Student: What is the target, and where does the binder sit?

Tutor: It is a bacterial nucleotidyltransferase. The site spans helices, strands and nearby loops, where exposed hydrophobic side chains lie among arginines and acidic residues.

Student: The target sequence is: MADRTDLKAALKIVEKYAELLKETMDVKGVYLFGSFVRGGFDEDSDIDVAVISDEFNGDIVDDTLKLMRIRRKVDNRIEPHPFLAKDFNENNPFVRELMSNNIKVA

The starting design, a helical minibinder of 81 residues, is: MDDDEELREKFETVARLLKAYGLDELEKIIRQAYEKSKDDDKEERREILRQLIKQFKKEAKANGDAFNYDDLFKILLEILK

A model of the two together, with the target as the first chain:
Amino acid sequence: MADRTDLKAALKIVEKYAELLKETMDVKGVYLFGSFVRGGFDEDSDIDVAVISDEFNGDIVDDTLKLMRIRRKVDNRIEPHPFLAKDFNENNPFVRELMSNNIKVA
Amino acid sequence: MDDDEELREKFETVARLLKAYGLDELEKIIRQAYEKSKDDDKEERREILRQLIKQFKKEAKANGDAFNYDDLFKILLEILK
């Protein structure tokens, strides 16, 4: 059920995801954001995760496919969002929202 | 009958709707994802398409555009459910 214990479970899931990501690529950061940070989540809620790396090629399809194929080994509720480090800044309105309320996992 | 035909029909419907609404960038993204995921199983391919739509929606909303397409995005995600 959705409560603060579920946030702790979501954090453990994202920690495992970050460990697997680091096995395949140079990870500059991993952030949990969205409903698990704001509250109001349930068992069907997405686990929004931002992944920052200079190793992404900047093609949203390729970068998202890479992250989705790794998430399958952890938890299919993970919704991964790839960012080049150069694009992870306050000039991007989506990043600005994300940076206002998140938990940095790695 | 192969379940791949069901996903193909859903993909084609989504692509047609995106084109009809003038969302050419997202249509290209969805088409590329469908082709690049052809070796993934049906459920994985469906989730990849859904993820890209959700990501585009969140970015559009942050840029102030999402209100104009909220109903469309709900329909697209329901088609790919």

How are substitutions in the binder judged?

Tutor: Each round is compared with the reference, the best design so far. All structures and shifts in binding come from computation, not experiment.

Student: Round one makes K36R, K54Y and A62K. Lys36 in helix 2 pairs with target Asp62; in helix 3, Lys54 pairs with target Asp46 and Glu79, and Ala62 touches target Pro93 and Phe94. What happens?

Tutor: The variant is predicted to bind much more weakly. Arg36 pairs with target Asp59 and Asp62, Tyr54 trades salt bridges for hydrogen bonds, and Lys62 reaches target Glu97 but lies near target Arg38. Lost charge pairing and repulsion may contribute, though no substitution is isolated.

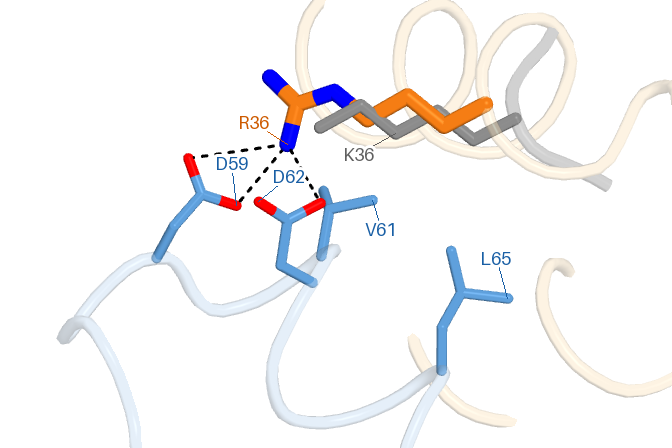
K36R beside target Asp59, Val61, Asp62 and Leu65, with the old side chain gray, the new one orange and target residues blue. Only one of the repeated predictions is pictured each time, with dashes for its possible hydrogen bonds; only those that persist from model to model count as bonds in the text.

Student: What about E44F? Glu44, in helix 3, lies against target Arg72 and forms a salt bridge with it.

Tutor: This design is predicted to bind more tightly and becomes the reference. Phe44 nestles among target Leu65, Met68, Arg69 and Arg72, while binder Asp41 takes over the salt bridge. The ring probably buries a hydrophobic patch that includes the arginines' carbon stems.

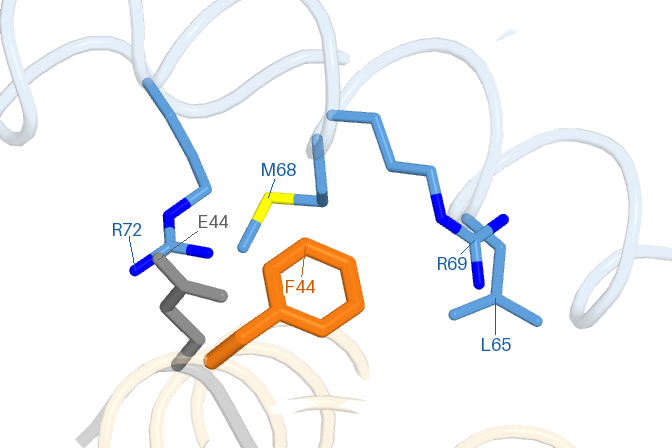
E44F among target Leu65, Met68, Arg69 and Arg72.

Student: And S37A, where Ser37 in helix 2 only grazes target Leu65?

Tutor: Predicted binding is about the same, so serine stays. Alanine is equally peripheral, suggesting the hydroxyl contributes little.

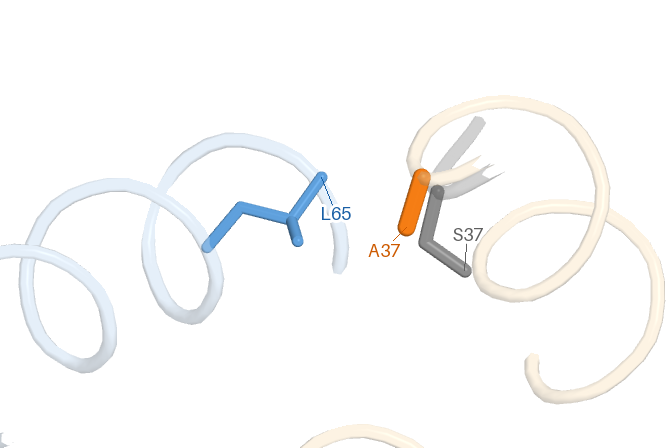
S37A near target Leu65.

Student: Glu47, in helix 3, forms a salt bridge with target Arg71. What does E47Q do?

Tutor: It leaves predicted binding essentially unchanged and is not kept. Gln47 hydrogen-bonds to the same arginine, apparently an adequate replacement.

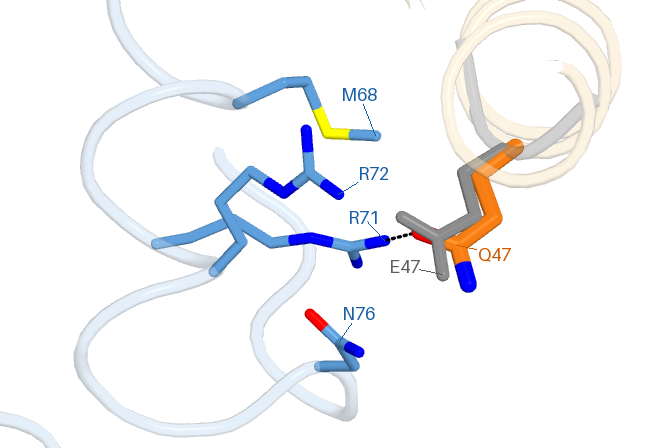
E47Q with target Met68, Arg71, Arg72 and Asn76.

Student: Next come E47W, I48Y and A62Y. Glu47 pairs with target Arg71, Ile48 in helix 3 touches target Thr64, Leu65 and Met68, and Ala62 meets target Pro93 and Phe94.

Tutor: The combination is predicted to bind more weakly. Trp47 hardly reaches the target, Tyr48 adds a hydrogen bond to the backbone of target Val61, and Tyr62 extends to target Glu97. The Arg71 salt bridge goes, as does that between binder Lys58 and target Glu79. Perhaps the added bulk shifts the fit.

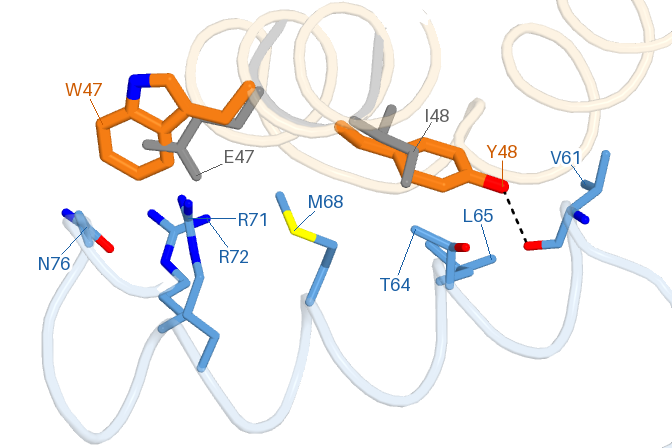
I48Y and E47W with target Val61, Thr64, Leu65, Met68 and Arg71.

Student: How does F44Y fare, given that Phe44 rests on target Leu65, Met68, Arg69 and Arg72?

Tutor: With tyrosine, the design is predicted to bind more weakly. Tyr44 hydrogen-bonds to the backbone of target Leu65 and Arg69 but loses its packing against Leu65. Those bonds probably fail to repay the cost of taking a hydroxyl out of water.

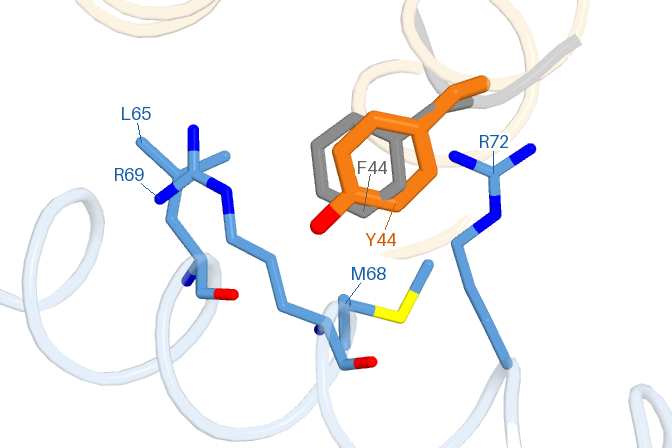
F44Y among target Leu65, Met68, Arg69 and Arg72.

Student: Lys58, in helix 3, pairs with target Asp48 and Glu79 and leans on target Phe94. What follows from K58I?

Tutor: It is predicted to bind more weakly. Ile58 keeps only the Phe94 contact. A branched, nonpolar side chain seems poorly suited to these acidic neighbors.

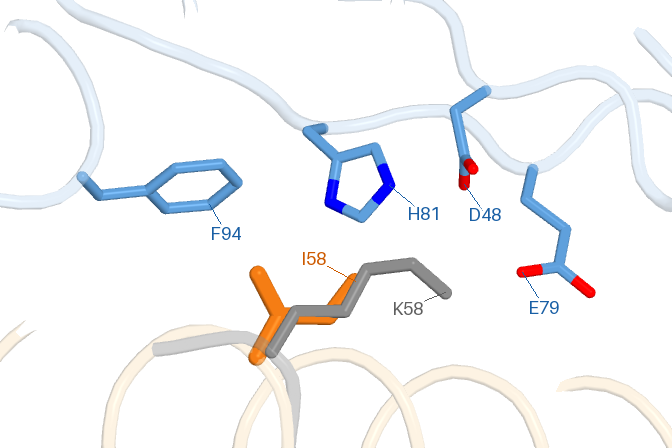
K58I with target Asp48, Glu79, His81 and Phe94.

Student: And Q51W? Gln51, in helix 3, touches target Met68 and Glu79 and hydrogen-bonds to the backbone of target Pro80.

Tutor: Much weaker binding is predicted. Trp51 retains that bond and spreads onto target Ile60, Thr64 and Pro82. However, binder Ile29 loses target Ile60, binder Leu52 loses target Thr64, and binder Lys54 loses its salt bridge to target Glu79. The large ring probably displaces its neighbors.

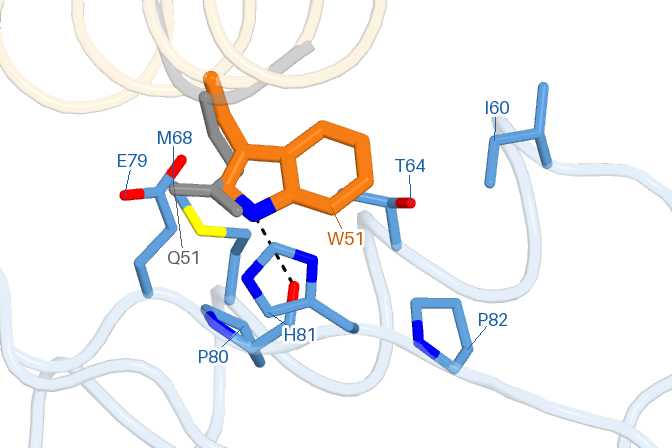
Q51W with target Ile60, Thr64, Met68, Glu79, Pro80 and Pro82.

Student: K58H again replaces the lysine that meets target Asp48, Glu79 and Phe94. What is the result?

Tutor: It is predicted to bind about as tightly as the reference, which stands. His58 lacks the salt bridges but rests against target His81 and Phe94. Lost charge pairing alone therefore seems not to explain the isoleucine result; a polar ring may compensate where isoleucine cannot.

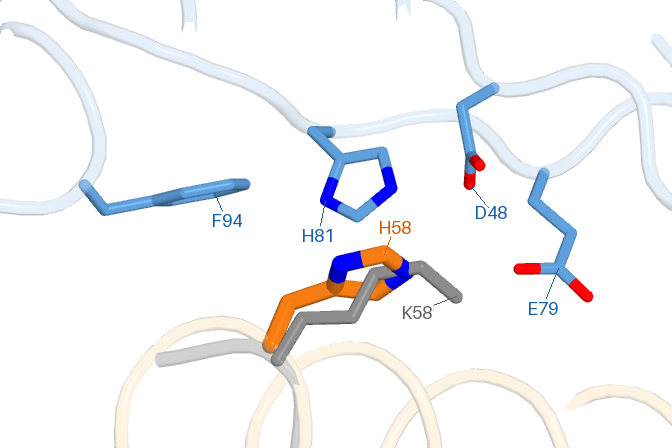
K58H with target Asp48, Glu79, His81 and Phe94.

Student: What of A33M, F44V and Q51D together? Ala33 in helix 2 brushes target Val61, Phe44 covers the patch around target Leu65, and Gln51 bonds to target Pro80.

Tutor: This variant is predicted to bind far more weakly, and there is no reliable model of its contacts. Valine may cover too little, and aspartate may repel target Glu79, but both are guesses.

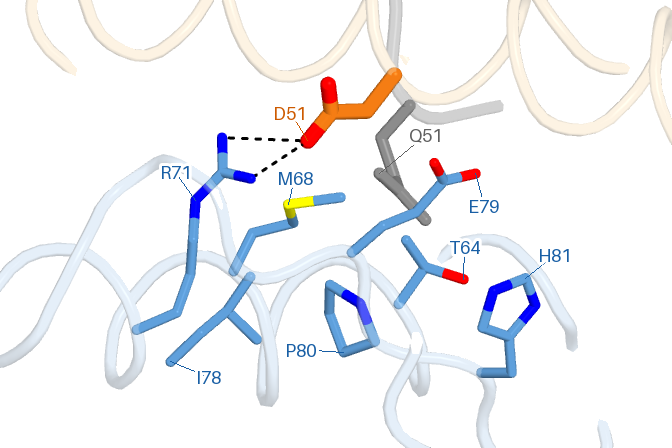
Q51D with target Thr64, Met68, Glu79 and Pro80.

Student: Another round makes F44H, E47G and K54R. Phe44 sits on that same patch, Glu47 pairs with target Arg71, and Lys54 with target Asp46 and Glu79.

Tutor: The prediction is much weaker binding. His44 loses target Leu65 and Gly47 loses its salt bridge, while Arg54 keeps both charge pairs. A more polar ring and a helix-loosening glycine are plausible causes that cannot be separated here.

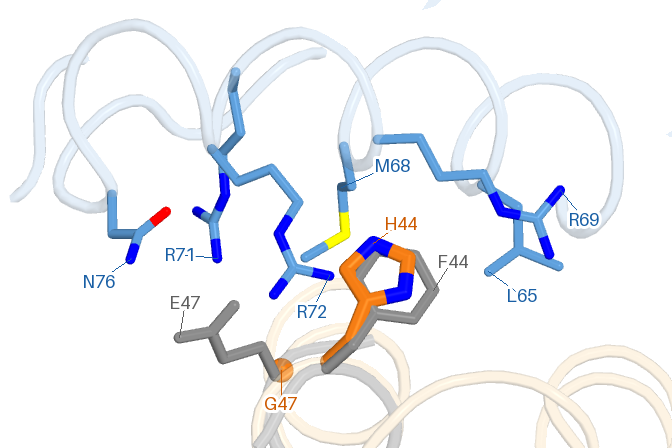
F44H and E47G with target Leu65, Met68, Arg69, Arg71 and Arg72.

Student: E47D shortens the acid paired with target Arg71. Does that matter?

Tutor: Predicted binding holds steady, and the reference is retained. Asp47 makes the same salt bridge, probably because the flexible arginine accommodates either length.

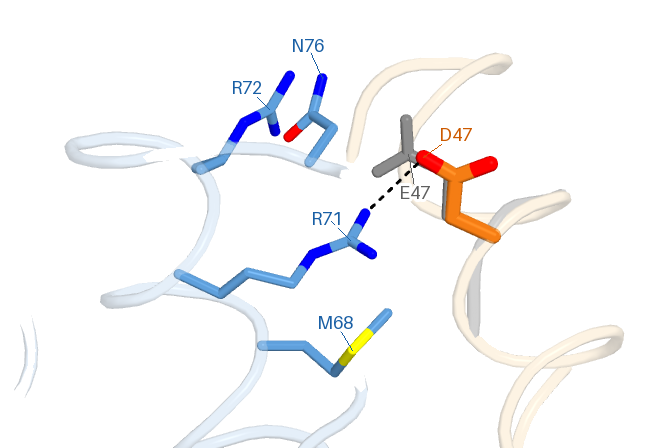
E47D with target Met68, Arg71, Arg72 and Asn76.

Student: Consider I29A, K36W and F44R. Ile29 in helix 2 touches target Ile60, Lys36 pairs with target Asp59 and Asp62, and Phe44 contacts target Leu65, Met68, Arg69 and Arg72.

Tutor: The design is predicted to bind much more weakly and cannot be placed on the target with confidence. Chemically, it shrinks a hydrophobic side chain, removes a partner for the acids and puts positive charge near arginines; any of these could contribute.

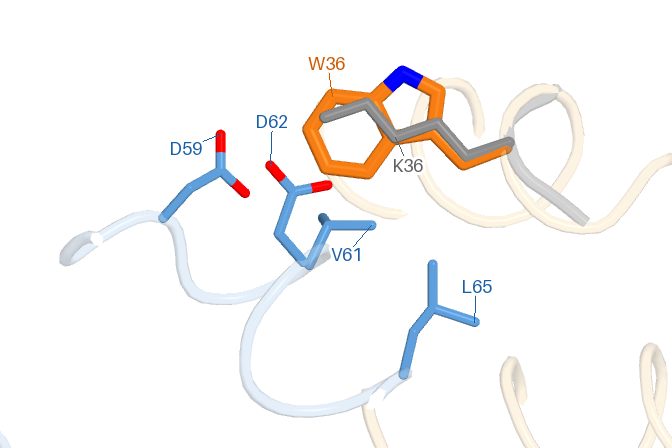
K36W, laid onto the earlier design's pose, with target Asp59, Val61, Asp62 and Leu65.

Student: What about K38A, D40E and I48T? In the binder's loop, Lys38 has no lasting target contact and Asp40 pairs with target Arg69. Ile48 touches target Thr64, Leu65 and Met68.

Tutor: This variant is predicted to bind more tightly, so all three enter the reference. Ala38 stays clear of the target, Glu40 keeps the salt bridge, and Thr48 retains only Leu65. Binder Gln51 gains packing against target Pro80, and binder Lys58 a salt bridge to target Asp46. Helix 3 may settle differently, but the contacts do not clearly explain the gain or identify its source.

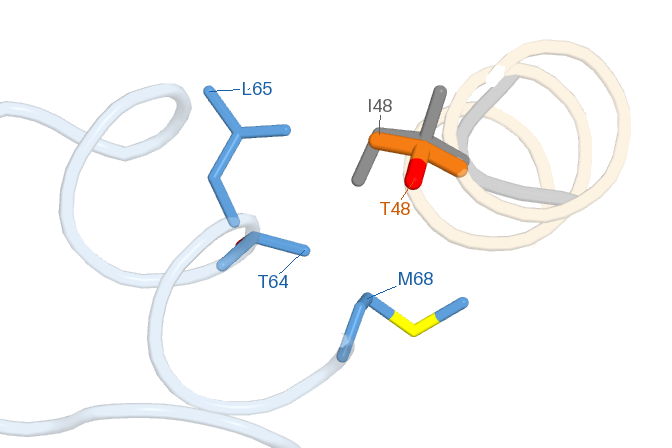
I48T with target Thr64, Leu65 and Met68.

Student: Then D41F, Q51K and K58R? Loop residue Asp41 pairs with target Arg72, Gln51 bonds to target Pro80, and Lys58 pairs with target Asp46, Asp48 and Glu79.

Tutor: Binding is predicted to be far weaker, with no trustworthy arrangement of the complex. Removing an acid or partly burying a lysine could be costly, though there are no contacts to confirm either.

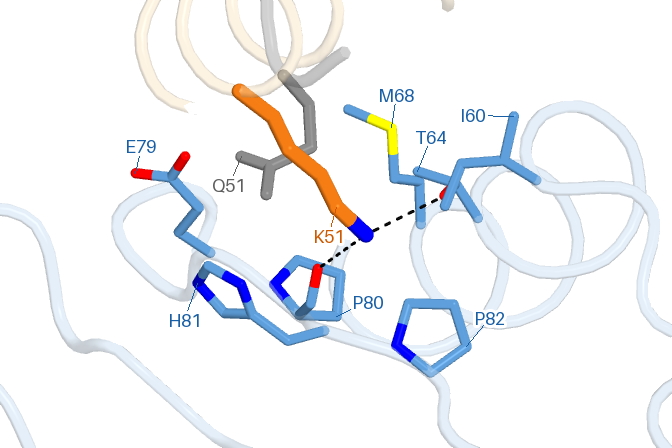
Q51K with target Thr64, Met68, Glu79 and Pro80.

Student: How do E43D, E47Q and E59R in helix 3 fare? Glu43 skims target Arg72, Glu47 pairs with target Arg71, and Glu59 lies against target Phe94.

Tutor: No real change in binding is predicted, and none is kept. Asp43 has no stable contact, Gln47 hydrogen-bonds to target Arg71, and Arg59 still meets target Phe94. That contact probably uses the carbon stem, whatever the charge.

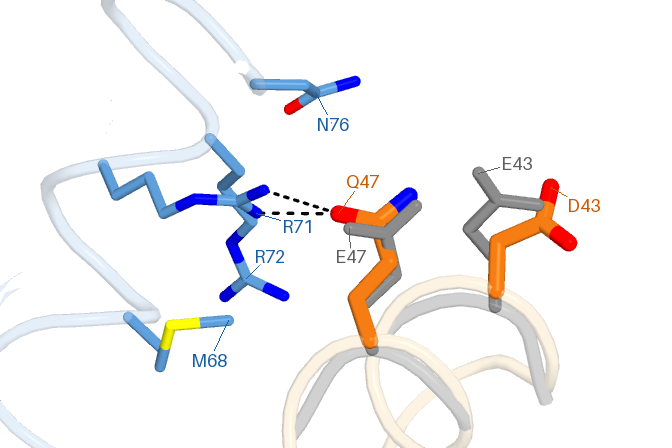
E47Q and E43D with target Met68, Arg71, Arg72 and Asn76.

Student: Suppose E43D and E47Q, beside those same arginines, come with N63A. Asn63 in helix 3 only just reaches target Pro93.

Tutor: Predicted binding again roughly matches the reference, which stays. Asp43 and Gln47 behave as before, and Ala63 remains at the fringe. These rim positions appear tolerant of mild changes.

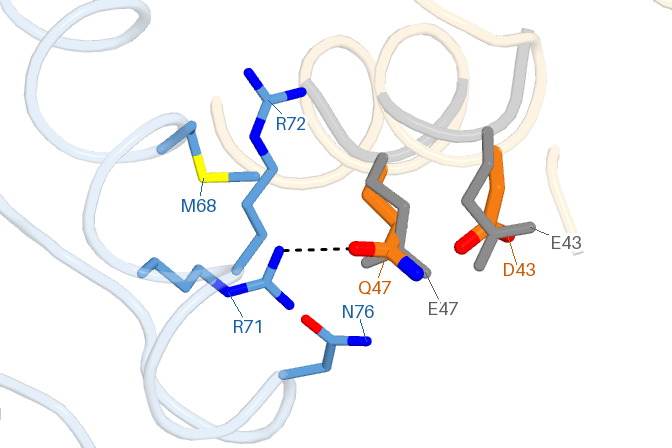
E47Q and E43D near target Arg71 and Arg72.

Student: And E47Q, Q51S and E59R? Glu47 pairs with target Arg71, Gln51 contacts target Met68, Glu79 and Pro80, and Glu59 touches target Phe94.

Tutor: The variant is predicted to bind about equally well and is not adopted. Gln47 and Arg59 keep those partners. Ser51 touches target Met68 and hydrogen-bonds to target Glu79, which loses its salt bridges to binder Lys54 and Lys58. A small polar residue apparently serves here, even without the Pro80 bond.

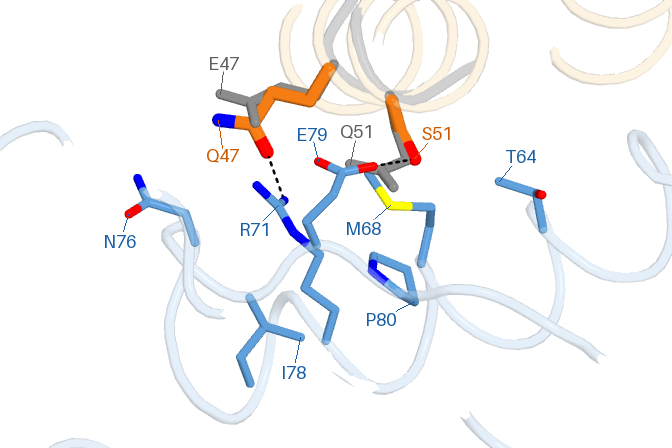
Q51S and E47Q with target Met68, Arg71, Glu79 and Pro80.

Student: Which design is best overall?

Tutor: The one carrying K38A, D40E, E44F and I48T. It is predicted to bind much more tightly than the start, with a confidently modelled interface. Its sequence is: MDDDEELREKFETVARLLKAYGLDELEKIIRQAYEKSADEDKEFRRETLRQLIKQFKKEAKANGDAFNYDDLFKILLEILK

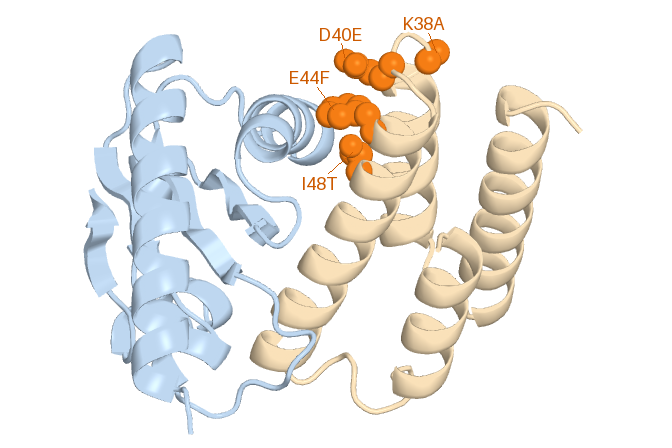
The final complex, with the target pale blue, the binder pale orange and side chains that differ from the start as orange spheres.

Student: So what does this target want from a binder?

Tutor: The predictions most clearly favor phenylalanine at binder position 44, over target Leu65, Met68 and the stems of Arg69 and Arg72. At binder position 51, they favor a modest, neutral polar residue near target Glu79 and Pro80. Position 58 suits lysine or histidine, between the target's acids and its Phe94.

Around these, the best model pairs binder Glu40, Asp41 and Glu47 with the target's arginines, though glutamine also serves at 47, and binder Lys36 and Lys54 with its acids. Binder Ile29 and Leu52 cover target Ile60 and Thr64, while binder Gln55 hydrogen-bonds to target Thr64 and Pro80. Threonine at 48 is supported only alongside K38A and D40E.

The predictions disfavor tyrosine at 44, tryptophan at 51 and isoleucine at 58. Less certainly, since these come only in combinations, they disfavor valine, histidine or arginine at 44 and a charge at 51. Overall, they favor side chains that fit while leaving their neighbors' contacts intact.